The target is a BNR repeat-like domain protein from Rickettsia argasii.

Target sequence: MSSNPQIFQKGYRGFIQPTLVTGDSQNKIIMLVRPRKTDPLIPTYIHRSMSLDKGIHWNNLEPINLLNPDSAIDAINLSSNTLLLAYNRVINHLKSRNILSLAISYDEGLNYYPIIIKNSIYPEGDIEYSNILSEEYSYPAIIMNPDNNEIHVIYTFNRINLKHKVFQLLPK

Starting nanobody, numbered sequentially like the target: QVQLVESGGGLVQPGGRLRLSCAASGFTTLNYVLQWYRQSPGTERELVAAIYIGINLVDYGDSVKGRFTISRDNAKTTVYLEMNSLKPEDTATYYCSAYQDDVDYWGRGTQVTVSS

Folding the sequences together gives this model.
Amino acid sequence: MSSNPQIFQKGYRGFIQPTLVTGDSQNKIIMLVRPRKTDPLIPTYIHRSMSLDKGIHWNNLEPINLLNPDSAIDAINLSSNTLLLAYNRVINHLKSRNILSLAISYDEGLNYYPIIIKNSIYPEGDIEYSNILSEEYSYPAIIMNPDNNEIHVIYTFNRINLKHKVFQLLPK
Amino acid sequence: QVQLVESGGGLVQPGGRLRLSCAASGFTTLNYVLQWYRQSPGTERELVAAIYIGINLVDYGDSVKGRFTISRDNAKTTVYLEMNSLKPEDTATYYCSAYQDDVDYWGRGTQVTVSS
């Protein structure tokens, strides 16, 4: 697979908007990309590639076990093997951006365990609960402040406003 | 079999403090989130605090931020909610909830009443 391969499986018309995290060695970079969908009814997945040579060569894109509703993602390292991914969670394989969530991987982005951050069950601070399925939470940006162990997520709300959510990491 | 057992509720004066406990058992991995919700009669449930057990990531509802603190005892798999500077509007049934692998688990709830 080349450094920017395009794979056209059923329901896909490309991969865009990558995010990068580091691997467990100095030259190892992990790339996560969102799909571009052709049919909203066909499930599509976030894909992963890896470079062992600082991004000169990349292996084939492979799906990870997280659906994607044609929407942007962002990821950070929490440690060399552990990464945190912000993404839109999909329920019932429908195209939707009404749930913004986090997922964690302990193995450089191969396997993921979802975390719920906004609109998981009963969201707060928005217009009305009755409109929760009509809300859009998209284009996350995520950083970690190592000085105070805060995780900051900023995202677009309903394509008009920016919202900011802060999570705290507690010592073990 | 997953079990969530709340305790620590009670009657307290405004400005007082309480500590709620949720004993969680039956989880085979640490990849779950434990949450405190509260509900007053005639209202919808409100998220109070959450902790993702595997990484100790915590979050708070806006109405309690700075007053409530969530923590855990790793050895006993118990999660605590320290409630300080309690107000009458904090009066509610407080529920411990957990979420893992698309399954919601709920405790029976514990009553907190803040009144003079």
């Amino acid at each position: 697979m080349s450094s920017n391969p395009q794979i056209f499986q059923k329901g896909y018309r490309g991969f865009i908007q990558p995010t990068l995290v580091t691997g467990d060695s100095q030259n190892k970079i992990i790339m996560l990309v969102r799909p571009r969908k052709t049919d909203p009814l066909i499930p599509t997945y976030i894909h992963r590639s890896m470079s062992l040579d600082k991004g000169i060569h990349w292996n084939n894109l492979e799906p990870i076990n997280l659906l994607n509703p044609d929407s942007a993602i962002d990821a950070i390292n929490l440690s060399s093997n552990t990464l945190l991914l912000a993404y839109n969670r999909v329920i019932n394989h429908l195209k939707s951006r009404n749930i913004l969530s986090l997922a964690i991987s302990y193995d450089e982005g191969l396997n993921y365990y979802p975390i719920i951050i906004k609109n998981s069950i009963y969201p707060e601070g928005d217009i009305e609960y009755s409109n929760i399925l009509s809300e859009e939470y998209s284009y996350p940006a995520i950083i970690m402040n190592p000085d105070n162990n805060e995780i900051h997520v900023i995202y677009t709300f309903n394509r008009i406003n920016l919202k900011h959510k802060v999570f705290q990491l507690l010592p073990k | 079999q997953v079990q969530l057992v709340e305790s620590g509720g009670g009657l307290v004066q405004p400005g007082g403090r309480l500590r709620l406990s949720c004993a969680a058992s039956g989880f085979t991995t640490l990849n779950y989130v434990l949450q405190w919700y509260r509900q007053s009669p005639g209202t919808e449930r409100e998220l109070v605090a959450a902790i993702y057990i595997g990484i100790n990531l915590v979050d708070y509802g806006d109405s309690v931020k700075g007053r409530f603190t969530i923590s855990r005892d790793n050895a006993k798999t118990t999660v605590y909610l320290e409630m300080n500077s309690l107000k009458p509007e904090d009066t509610a049934t407080y529920y411990c909830s957990a979420y893992q692998d698309d399954v919601d688990y709920w405790g029976r709830g514990t009553q907190v009443t803040v009144s003079s």

All structures and binding effects described here are computed, not measured.

The first candidate is D104E, in the binder's CDR3, where D104 has no steady contact with the target. The modelled interface improves, and this becomes the working design. E104 lies against target N119 and S120 and hydrogen-bonds to the S120 backbone, probably because the extra methylene gives it enough reach. Binder framework residues Y37, R45 and L47 gain contacts with the same loop, while binder D102 loses its salt bridge to target R89.

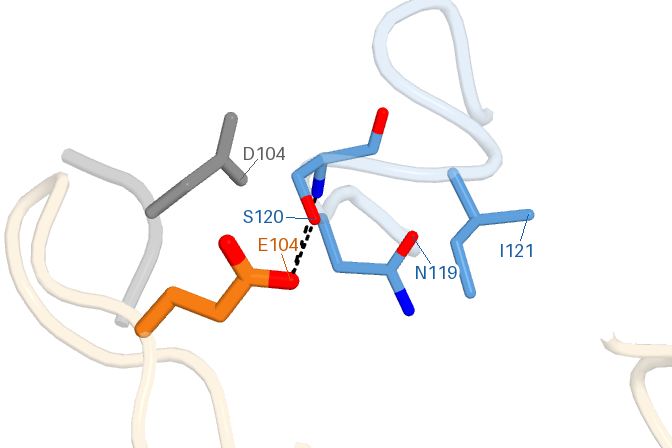
D104E beside target N119, S120 and I121, with the old side chain gray, the new one orange and target residues blue. Only one of the repeated predictions is pictured each time, with dashes for its possible hydrogen bonds; the description keeps to bonds found in a majority of the models.

N31M changes a CDR1 residue that only grazes target Y113. This is predicted to weaken binding greatly, and no reliable pose emerges. So light a contact does not explain the loss.

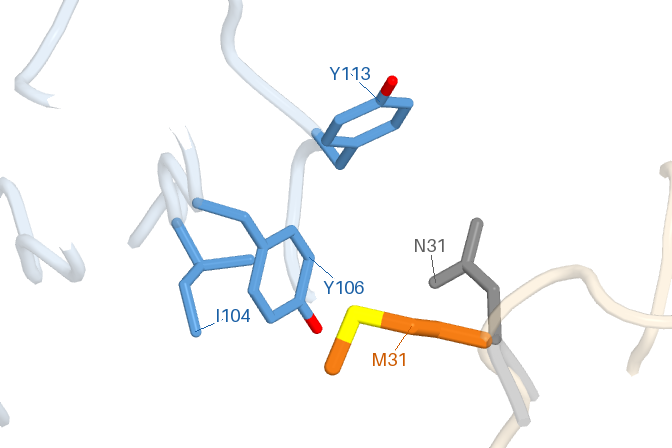
N31M laid onto the earlier design's pose, near target I104, Y106 and Y113.

In CDR2, L57F replaces a leucine nestled against target I151, F167 and L169. The candidate comes out far behind in the prediction, with its placement uncertain. Both side chains are hydrophobic, so the likely problem is fitting a larger, flat ring into this space.

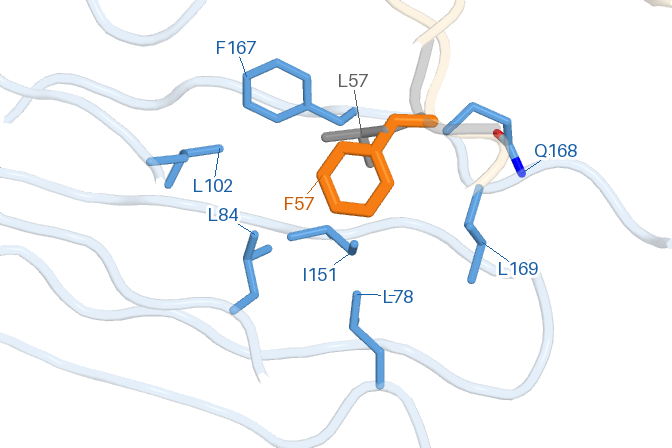
L57F among target L78, L84, L102, I151, F167 and L169.

Nearby, I55M alters a CDR2 residue resting on target L78, I104 and Y106. The modelled interface deteriorates. M55 keeps I104 but otherwise reaches toward target L84, L102, A103 and I115. The pose shifts, and despite gains elsewhere in CDR2, the new framework contacts disappear. Isoleucine's compact shape may seat the binder better than a long, flexible chain.

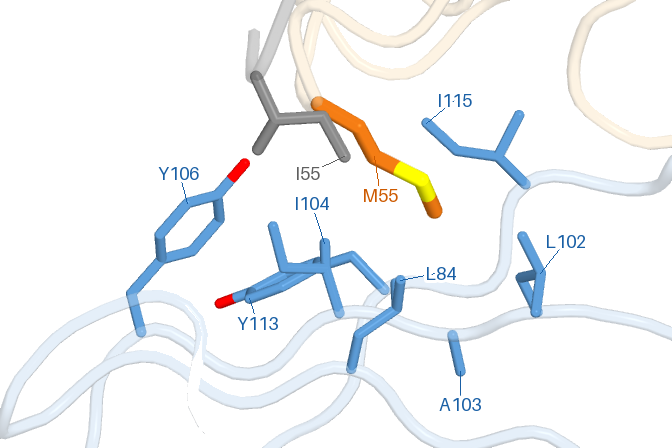
I55M with target L84, L102, A103, I104, Y106 and I115.

V58L edits a CDR2 valine that touches target L170 and makes a backbone-to-backbone hydrogen bond with target Q168. It is predicted to bind worse. L58 keeps both interactions and adds packing on Q168, but the pose moves: binder D102 regains its salt bridge, while binder Y37 and R45 lose contacts with the target loop. Valine, which favors an extended backbone, may hold this segment in a better orientation.

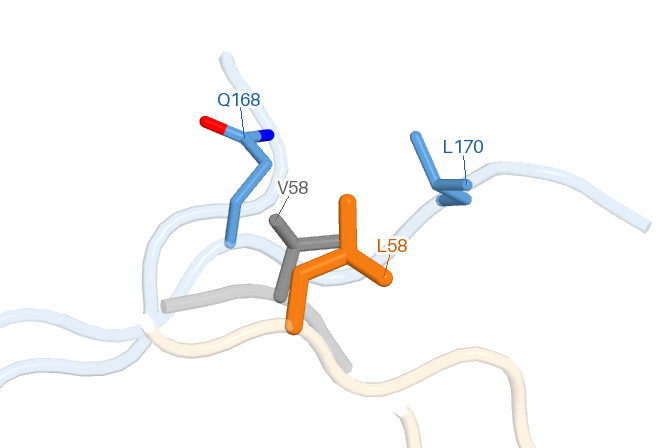
V58L beside target Q168 and L170.

I55T again replaces the binder isoleucine that meets target L78, I104 and Y106. The prediction puts it far behind and finds no dependable binding arrangement. Threonine keeps the branching but is smaller and polar, probably a poor match for this hydrophobic patch.

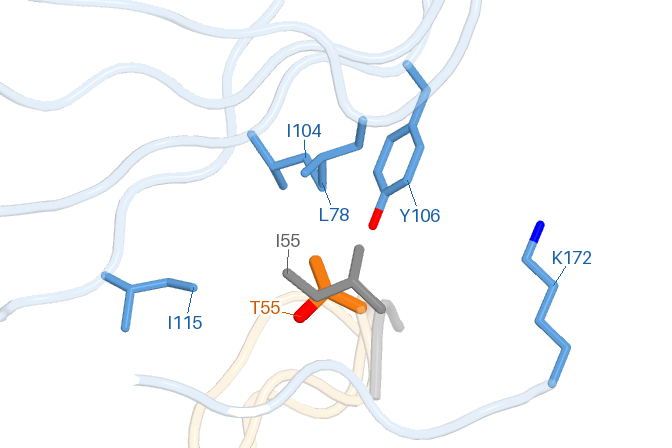
I55T near target L78, I104, Y106 and I115.

With V58P, proline takes over from the binder valine that pairs with target Q168 and touches L170. The modelled interface deteriorates sharply, leaving no convincing pose. Proline lacks an amide hydrogen and restricts the backbone, so it probably disrupts the pairing that leucine preserved.

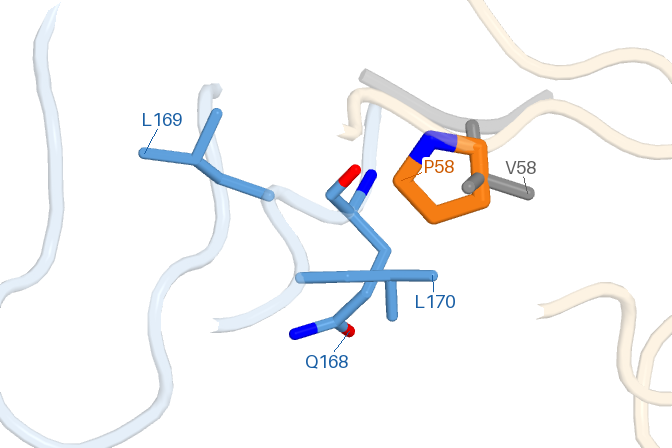
V58P laid onto the earlier design's pose, beside target Q168, L169 and L170.

Y52R exchanges a CDR2 tyrosine lying on target I115 and I117 for arginine. Binding is predicted to be much weaker, and the complex cannot be modelled with confidence. The likely cost is losing an aromatic ring and placing a charge against nonpolar side chains.

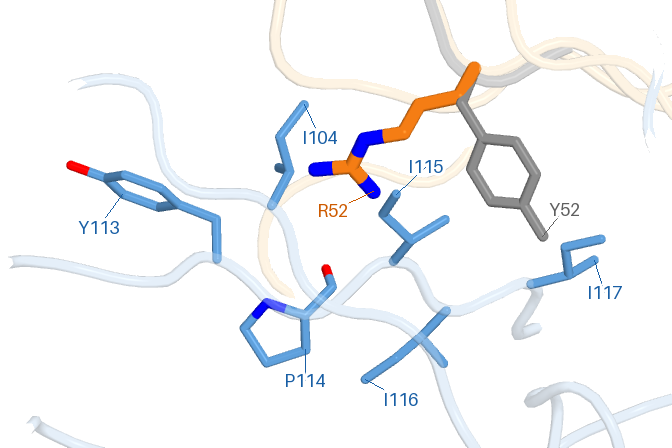
Y52R laid onto the earlier design's pose, near target I104, I115, I116 and I117.

L57P returns to the binder leucine that contacts target I151, F167 and L169. This candidate is predicted to bind far worse and has no well-defined pose. Proline would withdraw much of the side chain and could distort the backbone between binder N56 and V58, both of which hydrogen-bond to the target. Together with L57F, this suggests that leucine's particular shape matters.

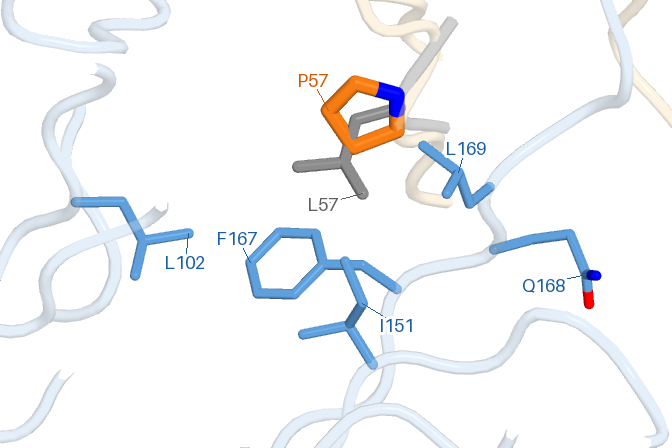
L57P laid onto the earlier design's pose, near target I151, F167 and L169.

I55Y puts an aromatic ring where binder I55 touches target L78, I104 and Y106. The edit is predicted to weaken binding severely, and the binder's position becomes uncertain. Tyrosine may be too bulky. With longer, smaller and aromatic replacements all behind, the site appears to suit a compact hydrophobic residue.

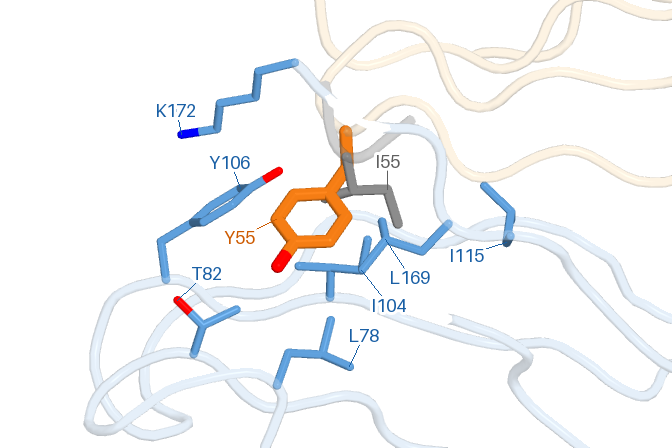
I55Y among target L78, T82, I104, Y106 and L169.

E104S shortens the CDR3 glutamate that contacts target N119 and hydrogen-bonds to the S120 backbone. It falls far behind in the prediction, without a trustworthy pose. Serine gives up both length and charge, and since aspartate also trailed glutamate, reach is probably at least part of the explanation.

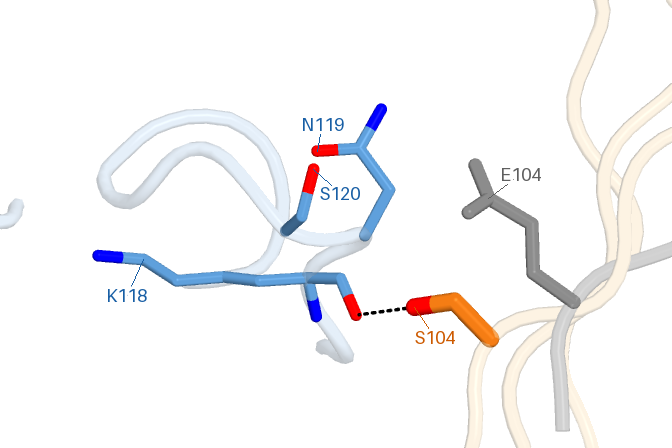
E104S beside target K118, N119 and S120.

Y52F removes the hydroxyl from the binder ring that lies on target I115 and I117. The modelled interface improves greatly, and the edit joins D104E in the working design. F52 now sits against target I104 and I115. Binder Q35 and Y37 form hydrogen bonds to the target K118 backbone, and binder I55 reaches target L169, although Y37 and R45 give up earlier loop contacts. A wholly nonpolar ring probably settles more easily among the isoleucines, which also fits the result with arginine.

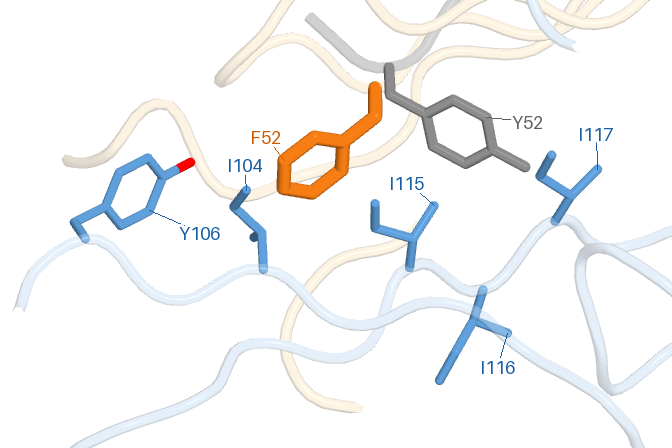
Y52F with target I104, Y106, I115, I116 and I117.

Next door in CDR2, I51L changes a residue that only brushes target L170. The candidate is predicted to bind much worse. L51 does pack against L170, but binder F52 trades target I104 for I117, binder I55 loses target L169, and binder Y37 loses its hydrogen bond to target K118. The altered branching may displace neighbors that matter more than the added contact.

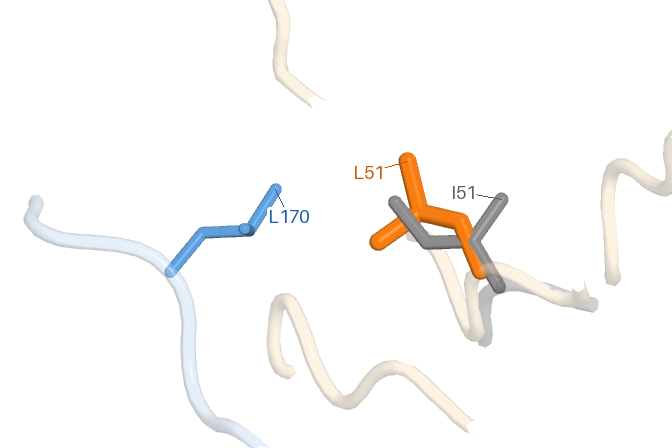
I51L beside target L170.

In CDR1, V33T replaces a valine in faint contact with target I115, I116 and I117. It is predicted to strengthen binding and is carried into the working design. T33 rests on I116 and hydrogen-bonds to its backbone, while binder I55 gains target Y106 and binder L57 gains target I115. Threonine keeps roughly valine's shape, and its hydroxyl probably helps because a backbone partner lies within reach.

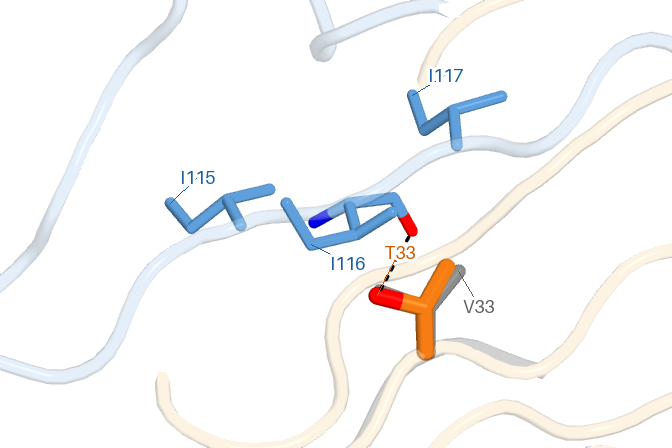
V33T beside target I115, I116 and I117.

N56G removes the side chain of a CDR2 residue that touches target L170 and pairs with it through the backbone. Predicted binding is essentially unchanged, and the working design keeps N56. G56 loses the packing but retains the hydrogen bond, suggesting that the backbone does most of the work here.

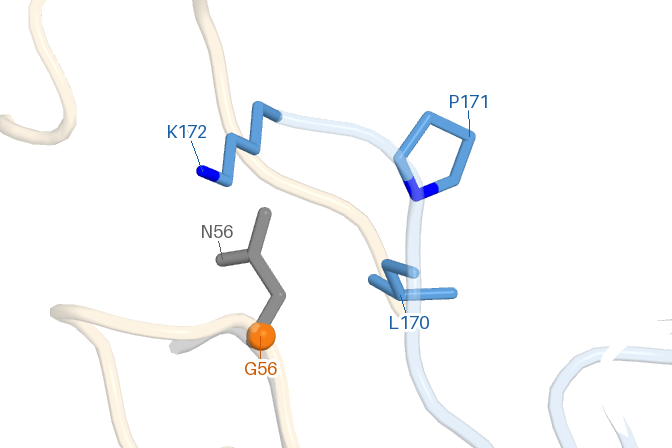
N56G near target L170, P171 and K172.

The best design overall is V33T/Y52F/D104E, which has a confidently modelled interface and is predicted to bind far better than the starting nanobody.

Its sequence: QVQLVESGGGLVQPGGRLRLSCAASGFTTLNYTLQWYRQSPGTERELVAAIFIGINLVDYGDSVKGRFTISRDNAKTTVYLEMNSLKPEDTATYYCSAYQDDVEYWGRGTQVTVSS

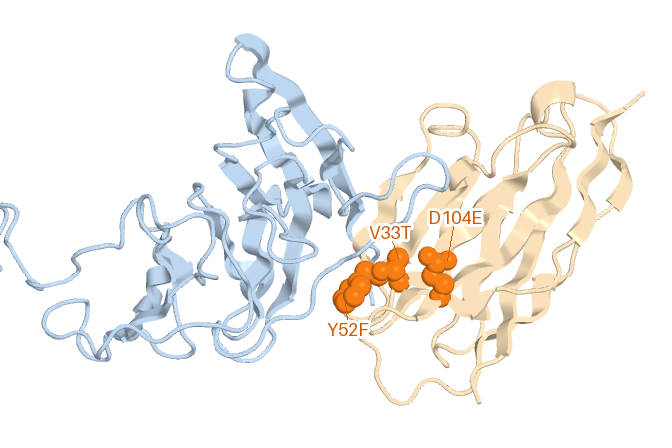
The whole final complex, with the target pale blue, the binder pale orange and side chains that differ from the start as orange spheres.

Against this target, the predictions favor closely fitted hydrophobic side chains in CDR2: a nonpolar ring at binder position 52 against target I104 and I115, isoleucine at 55 against target I104 and Y106, and leucine at 57 against target I115, F167 and L169. Beside them, the backbones of binder residues 56 and 58 pair with target L170 and Q168. Valine is preferred at 58, while the side chain at 56 appears dispensable. Binder D59 adds a salt bridge to target K165, though it was never varied.

Along the target's I116 to S120 loop, the predictions favor polar groups that can reach a partner. Binder T33 hydrogen-bonds to the I116 backbone, and binder Q35 and Y37, both untested, to that of K118. Binder position 104 favors the long, acidic glutamate, which in the best design forms a salt bridge with target K118.

The predictions argue against proline at binder positions 57 and 58, a positive charge at 52, aromatic bulk at 55 or 57, threonine or methionine at 55, and short side chains at 104. They also favor keeping binder N31 and I51, where the replacements tried are predicted to be costly despite light original contacts.